A minibinder against a Flavobacteriaceae TIR domain-containing protein

The surface covered by this binder is mostly helical, with two loop residues alongside, and it mixes aromatic and aliphatic side chains with polar and charged ones. It belongs to a TIR domain-containing protein from Flavobacteriaceae.

The target sequence, possibly one domain of the protein: MKIFVSYTTRDRNITRELLLKLYNELSEFETVYIDLIHNDSENKQKRVFDELESADQVVLIETESVYDSGWVKIELESAKILKKDIIKIPYNELIEFLKAEKSQWLTMYIENRRNSNKFKAFG

The starting design, a 94-residue minibinder: SDEAERQYQAFKREAERLITEAAERAGGIHTAEQIRAKIEAVLAFYRDARQILEEIMVEEGIEGEEARERIKEVLASLGELALRDAVPQLLAAQ

In silico complex, binder last:
């Protein structure tokens, strides 16, 4: 299953280090796209939408300014049009999941939200 | 701009054609209002996306022809995504 991670660097607590930890925890079980880490293309905006189209799910990191980001707005609207599951993780919960050797808690959180959204994605 | 307007009108014509055709293929179970609402939802997404892309270009300091080309290319991709999603929705009864 492929996950597209949506976030904003307008919030300073979203760092490359945080995103690498998230990538390492998820990539054991999922294919993960994180733009800051993976986008080396010449047309970076085009790459983002190609990766979003191919994703099975979107994971949104909810930080203070995330909903004010133009990129995030486009990503979320595109995901809704494409009927992609959008799984929201509040920042404080993400930090707790990443803090210890409890990667299964992050996976479990995502799976619980994924199953909860299943009827909406088909409807 | 004239180019942006031509791009929008071309997209609008294609959206109207494809969505109307999909509704006819679904056996005429959709009302004219439902068809029009689907077309408008796709067009509204397109217009909103253009506005956001323009704001992003300003924030990133991308100007002139480079900004126009990036917006044009990304917006074409977003429009195609919206149309490829809307047609199956009508055939699958939303």
């Amino acid at each position: 299953m492929k996950i597209f991670v949506s976030y904003t660097t307008r919030d300073r607590n979203i760092t490359r280090e945080l995103l690498l930890k998230l990538y390492n925890e998820l990539s054991e079980f999922e294919t993960v796209y994180i733009d800051l880490i993976h986008n080396d293309s010449e047309n970076k905006q085009k790459r983002v939408f190609d990766e979003l189209e191919s994703a099975d799910q979107v994971v949104l990191i909810e930080t203070e300014s995330v909903y004010d980001s133009g990129w995030v707005k486009i990503e979320l609207e595109s995901a809704k049009i494409l009927k992609k599951d959008i799984i929201k993780i509040p920042y404080n919960e993400l930090i707790e999941f990443l803090k210890a050797e409890k990667s299964q808690w992050l996976t479990m959180y995502i799976e619980n939200r994924r199953n909860s959204n299943k009827f909406k994605a088909f409807g | 701009s004239d180019e942006a307007e031509r791009q929008y009108q071309a997209f609008k014509r294609e959206a109207e054609r494809l969505i109307t055709e999909a509704a006819e293929r679904a056996g005429g179970i959709h009302t004219a209002e439902q068809i029009r609402a689907k077309i408008e939802a796709v067009l509204a997404f397109y217009r909103d996306a253009r506005q956001i892309l323009e704001e992003i270009m300003v924030e990133e300091g991308i100007e002139g022809e480079e900004a126009r080309e990036r917006i044009k290319e990304v917006l074409a991709s977003l429009g195609e995504l919206a149309l490829r999603d809307a047609v199956p929705q009508l055939l699958a009864a939303q």

All structures and binding effects here are model predictions, so experiments might show something different. The starting design cannot be placed reliably on the target. Every mutation is in the binder, and each mutant is built on and compared with the best design so far.

The first mutant, L to Q at position 78 in helix 3, underperforms the start in silico. A polar amide replaces a hydrophobic side chain, but neither design has a dependable pose, so contacts cannot explain the loss.

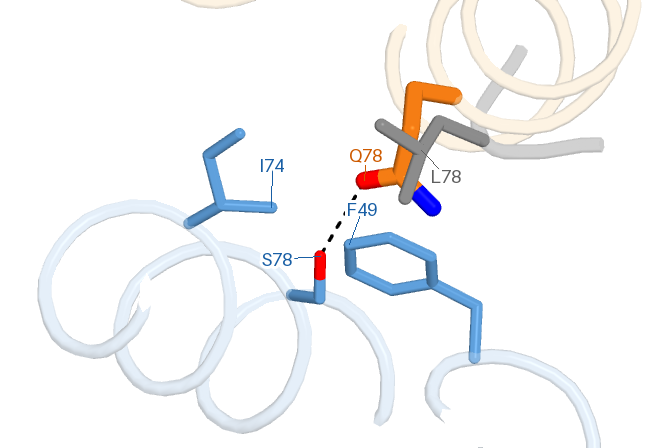
L to Q at position 78, with the old side chain gray, the new one orange, and target F49, I74 and S78 blue. Dashes in these pictures mark polar contacts in a single prediction; the text goes by what most predictions agree on, which may be fewer bonds.

Changing R to Q at position 70, also in helix 3, leaves predicted binding about the same. The glutamine only grazes target Q45, and the starting design stays in place.

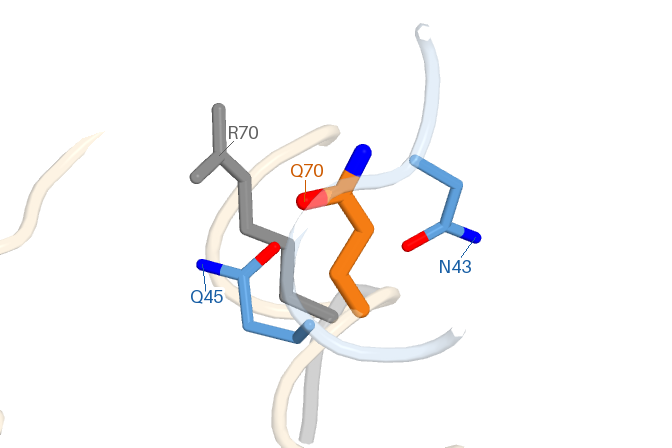
R to Q at position 70, with target N43 and Q45.

S to L at position 77 is predicted to improve binding greatly. Where the serine design had no settled pose, this helix 3 leucine lies against target Q45, K46 and F49. It probably supplies a nonpolar surface, which serine lacks, for the phenylalanine ring and the lysine's hydrocarbon stem. The mutation is carried forward.

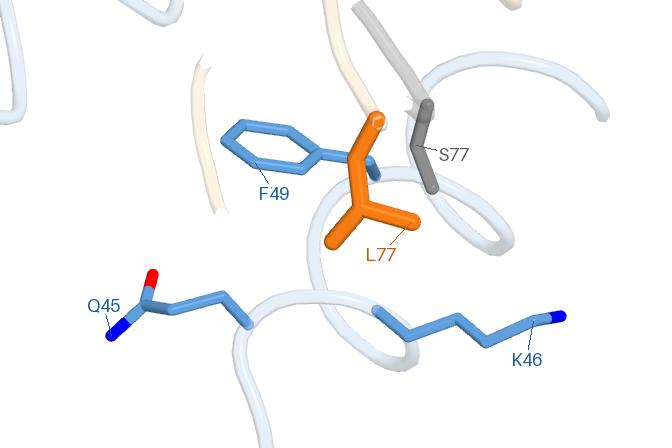
S to L at position 77, with target Q45, K46 and F49.

Farther along helix 3, D to L at position 85 underperforms by a wide margin in silico. Both side chains rest on target L82, so the contacts do not explain the drop. A hydrophobic neighbor evidently does not guarantee that leucine will suit a site.

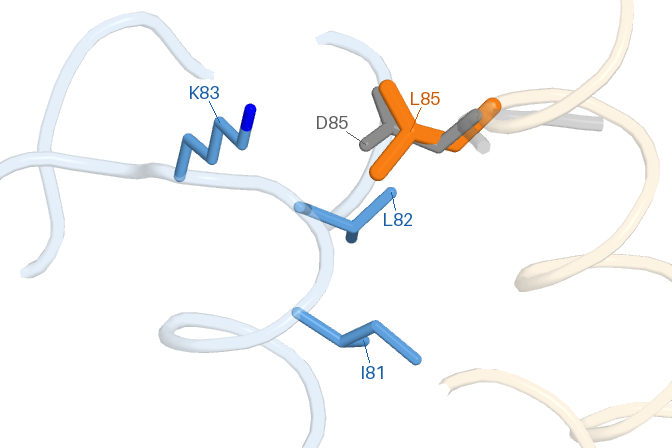
D to L at position 85, with target I81, L82 and K83.

In helix 2, F to L at position 45 is predicted to impair binding. The phenylalanine spans target E77, S78 and I81, whereas leucine misses S78. Other contacts shift too: binder E55 loses its salt bridge to target K73, binder D85 trades target L82 for I81 and a salt bridge to K83, and binder V74 meets target W71. The smaller side chain may let the helices settle differently.

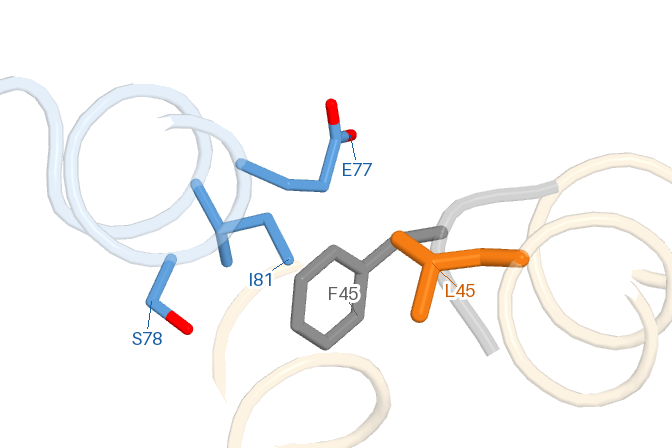
F to L at position 45, with target E77, S78 and I81.

The mutant with E to Y at position 59, in helix 2, strongly underperforms in silico. Glutamate forms a salt bridge with R10 in a target loop, while tyrosine merely lies against that arginine. Packing appears to be a poor substitute for the charge pair.

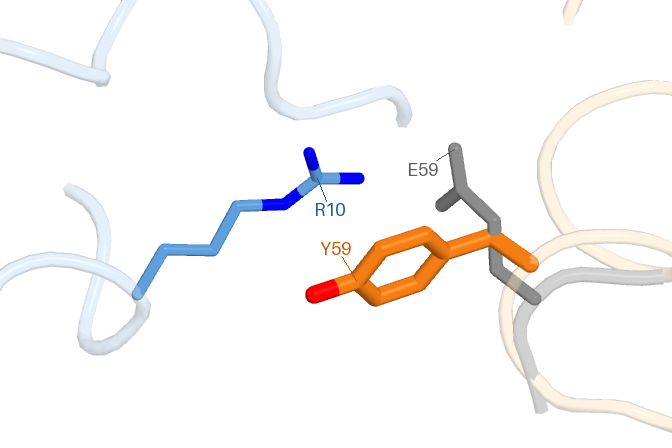
E to Y at position 59, with target R10.

F to W at position 45 is predicted to impair binding severely. Of the target trio E77, S78 and I81, tryptophan retains only I81, and the salt bridge from binder E55 to target K73 again disappears. The double ring may be too bulky to sit where phenylalanine does.

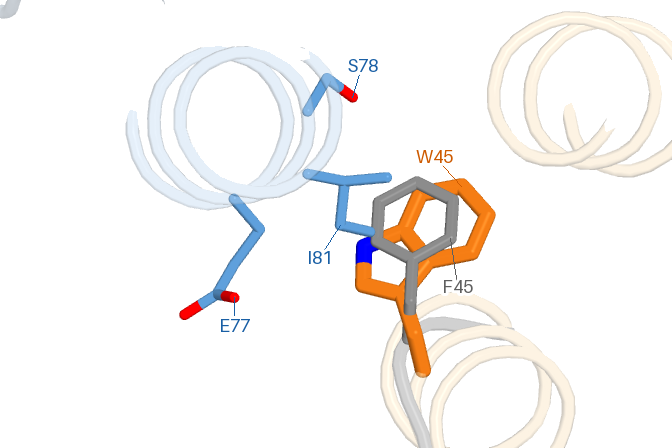
F to W at position 45, with target E77, S78 and I81.

With V to N at position 74, in helix 3, the mutant outperforms the best design so far in silico and replaces it. Valine presses against target Q45 and F49, whereas asparagine only brushes those two and W71. A polar side chain may suit this spot, but the lighter contacts offer no clear reason for the gain.

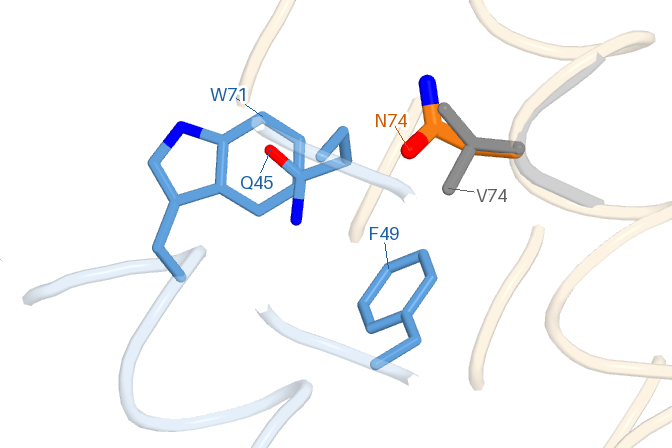
V to N at position 74, with target Q45, F49 and W71.

L to R at position 81 is predicted to impair binding greatly. This helix 3 leucine lies against target E53 and L82, and with arginine the binder has no reliable placement. Although arginine could in principle pair with the glutamate, compact nonpolar packing seems to matter more.

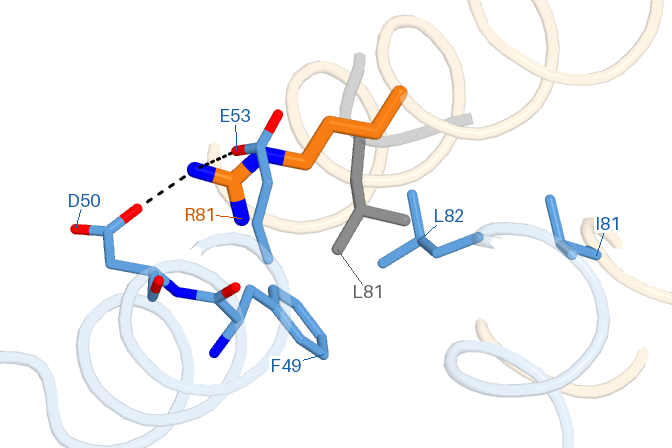
L to R at position 81, with target F49, D50, E53, I81 and L82.

The next mutant combines E to D at position 59, E to D at position 60 and L to G at position 78, and it underperforms heavily in silico. Beforehand, binder E59 pairs with target R10, binder E60 hydrogen-bonds to target W71, and binder L78 contacts target F49 and I74. Afterward, no dependable pose remains. Shorter acids may fall short of their partners and glycine removes a packing side chain, but this mutant cannot separate the effects.

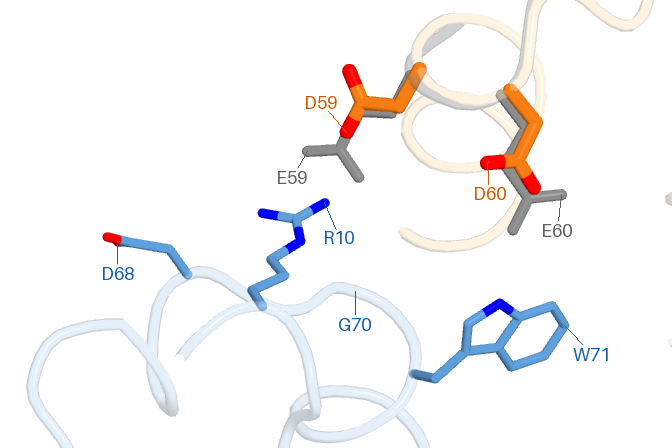
E to D at positions 59 and 60, overlaid on the earlier design's pose, with target R10, D68, G70 and W71.

Together, F to Y at position 45, E to I at position 60 and N to I at position 74 are predicted to impair binding sharply. Tyrosine keeps the ring's contacts and adds a hydrogen bond to target S78. Binder I60 has no lasting contact in place of the hydrogen bond to target W71, while binder I74 settles against that tryptophan. Binder L77 also loses target F49. No one mutation can be blamed from this result alone.

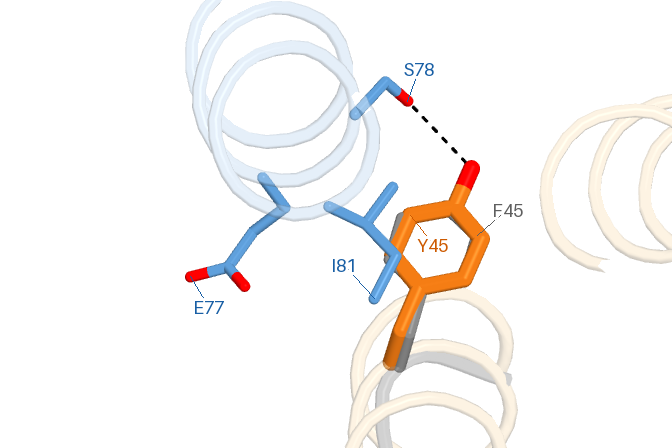
F to Y at position 45 in the combined mutant, with target E77, S78 and I81.

On its own, F to Y at position 45 performs about level with the best design so far in silico and is not kept. The ring still covers target E77, S78 and I81, and its hydrogen bond to S78 brings no evident benefit. The preceding loss therefore probably involves the mutation at 60, at 74, or both.

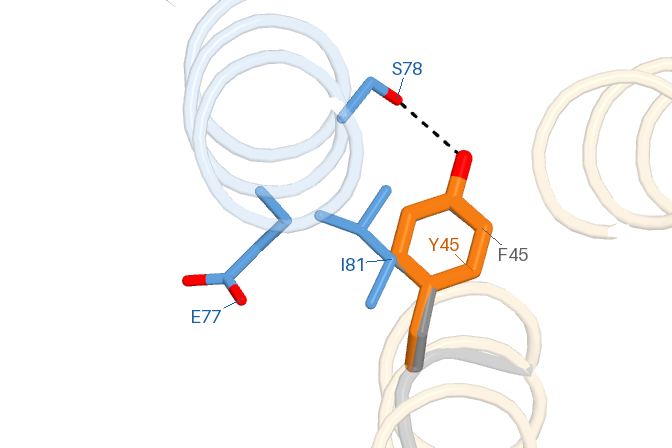
F to Y at position 45 alone, with target E77, S78 and I81.

A mutant carrying K to L at position 38, I to R at position 52 and L to E at position 81 greatly underperforms in silico. It cannot be placed with confidence. The first mutation removes a positive charge near target K83. The others put charges where binder I52 met target G70, K73 and I74, and where binder L81 met target E53 and L82. Charging two packing sites is a plausible cause, though the contributions are unresolved.

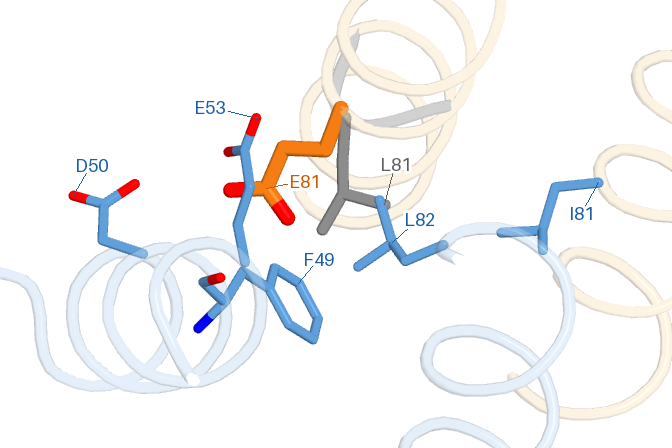
L to E at position 81, overlaid on the earlier design's pose, with target F49, D50, E53, I81 and L82.

Taken alone, L to G at position 78 is predicted to impair binding severely. Without the leucine that bridges target F49 and I74, the pose becomes uncertain. Glycine probably leaves a cavity and may loosen helix 3. This mutation could account for the loss in the earlier mutant that included it, leaving the effect of the two aspartates unknown.

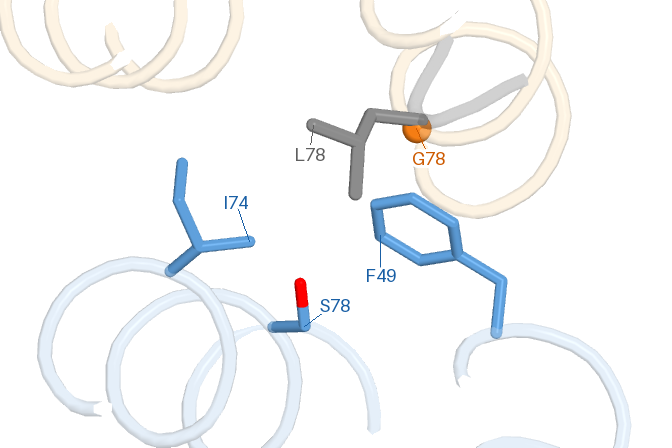
L to G at position 78, with target F49, I74 and S78.

The combination of A to E at position 41, E to P at position 80 and D to A at position 85 is predicted to improve binding. In helix 2, alanine scarcely reached target I81, whereas glutamate lies against it and forms a salt bridge with target K83. Position 80 has no persistent target contact before or after, and position 85 stays against target L82. The new charge pair is an attractive explanation, but no mutant isolates it. All three mutations are carried forward.

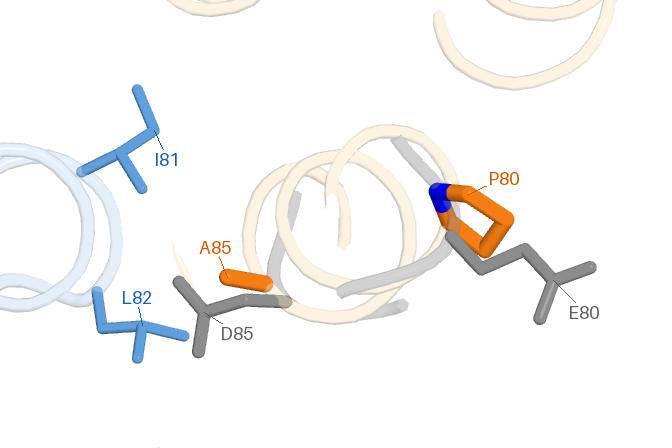
D to A at position 85 and E to P at position 80, with target I81 and L82.

Predicted binding hardly changes with N to H at position 74. In the best design so far, the asparagine now rests on target W71, and histidine adds target Q45 and F49. The broader contact brings no clear advantage, so asparagine stays.

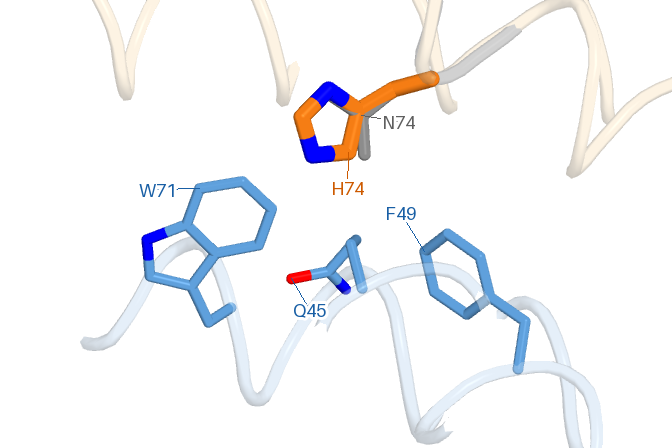
N to H at position 74, with target Q45, F49 and W71.

I to V at position 52, in helix 2, is about neutral in silico. Valine keeps the contacts with target G70, K73 and I74, suggesting that isoleucine's extra carbon is dispensable. Binder D48 no longer sits close to the like charge of target E77, without evident benefit, and isoleucine is retained.

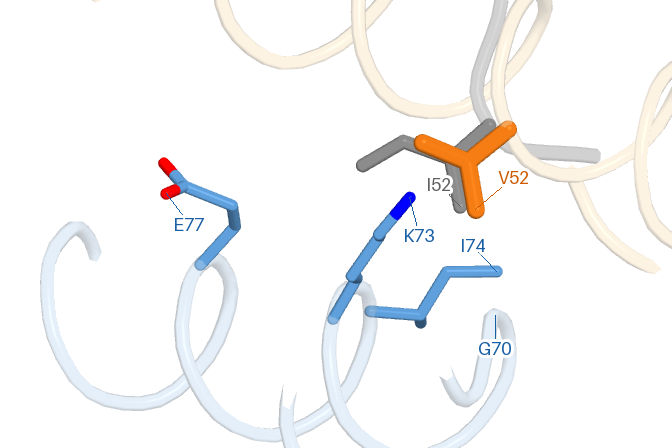
I to V at position 52, with target G70, K73, I74 and E77.

The best design overall carries A to E at position 41, V to N at position 74, S to L at position 77, E to P at position 80 and D to A at position 85. It far outperforms the start in silico, and its interface is predicted with confidence.

Its sequence: SDEAERQYQAFKREAERLITEAAERAGGIHTAEQIRAKIEEVLAFYRDARQILEEIMVEEGIEGEEARERIKENLALLGPLALRAAVPQLLAAQ

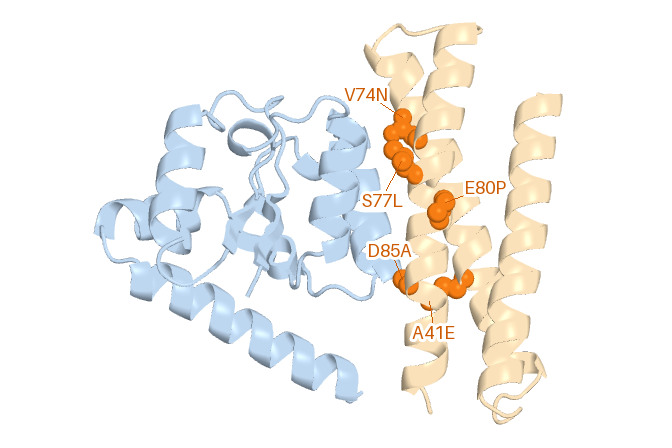
The final complex, with the target pale blue, the binder pale orange and the side chains that differ from the start as orange spheres.

Against this target, the predictions favor a hydrophobic face built from two binder helices. On helix 3, leucines at 77 and 78 share target F49, and a leucine at 81 meets target E53 and L82. On helix 2, position 45 does best with a single aromatic ring, F or Y, across target E77, S78 and I81, while position 52 accepts I or V.

Around that face, the predictions favor glutamate at 59 for target R10 and N or H at 74 beside target W71. The best design also pairs binder E41 with target K83 and binder E60 with target W71, though neither is tested alone. They weigh against serine at 77, glycine or glutamine at 78, arginine at 81, leucine or tryptophan at 45, tyrosine at 59 and leucine at 85.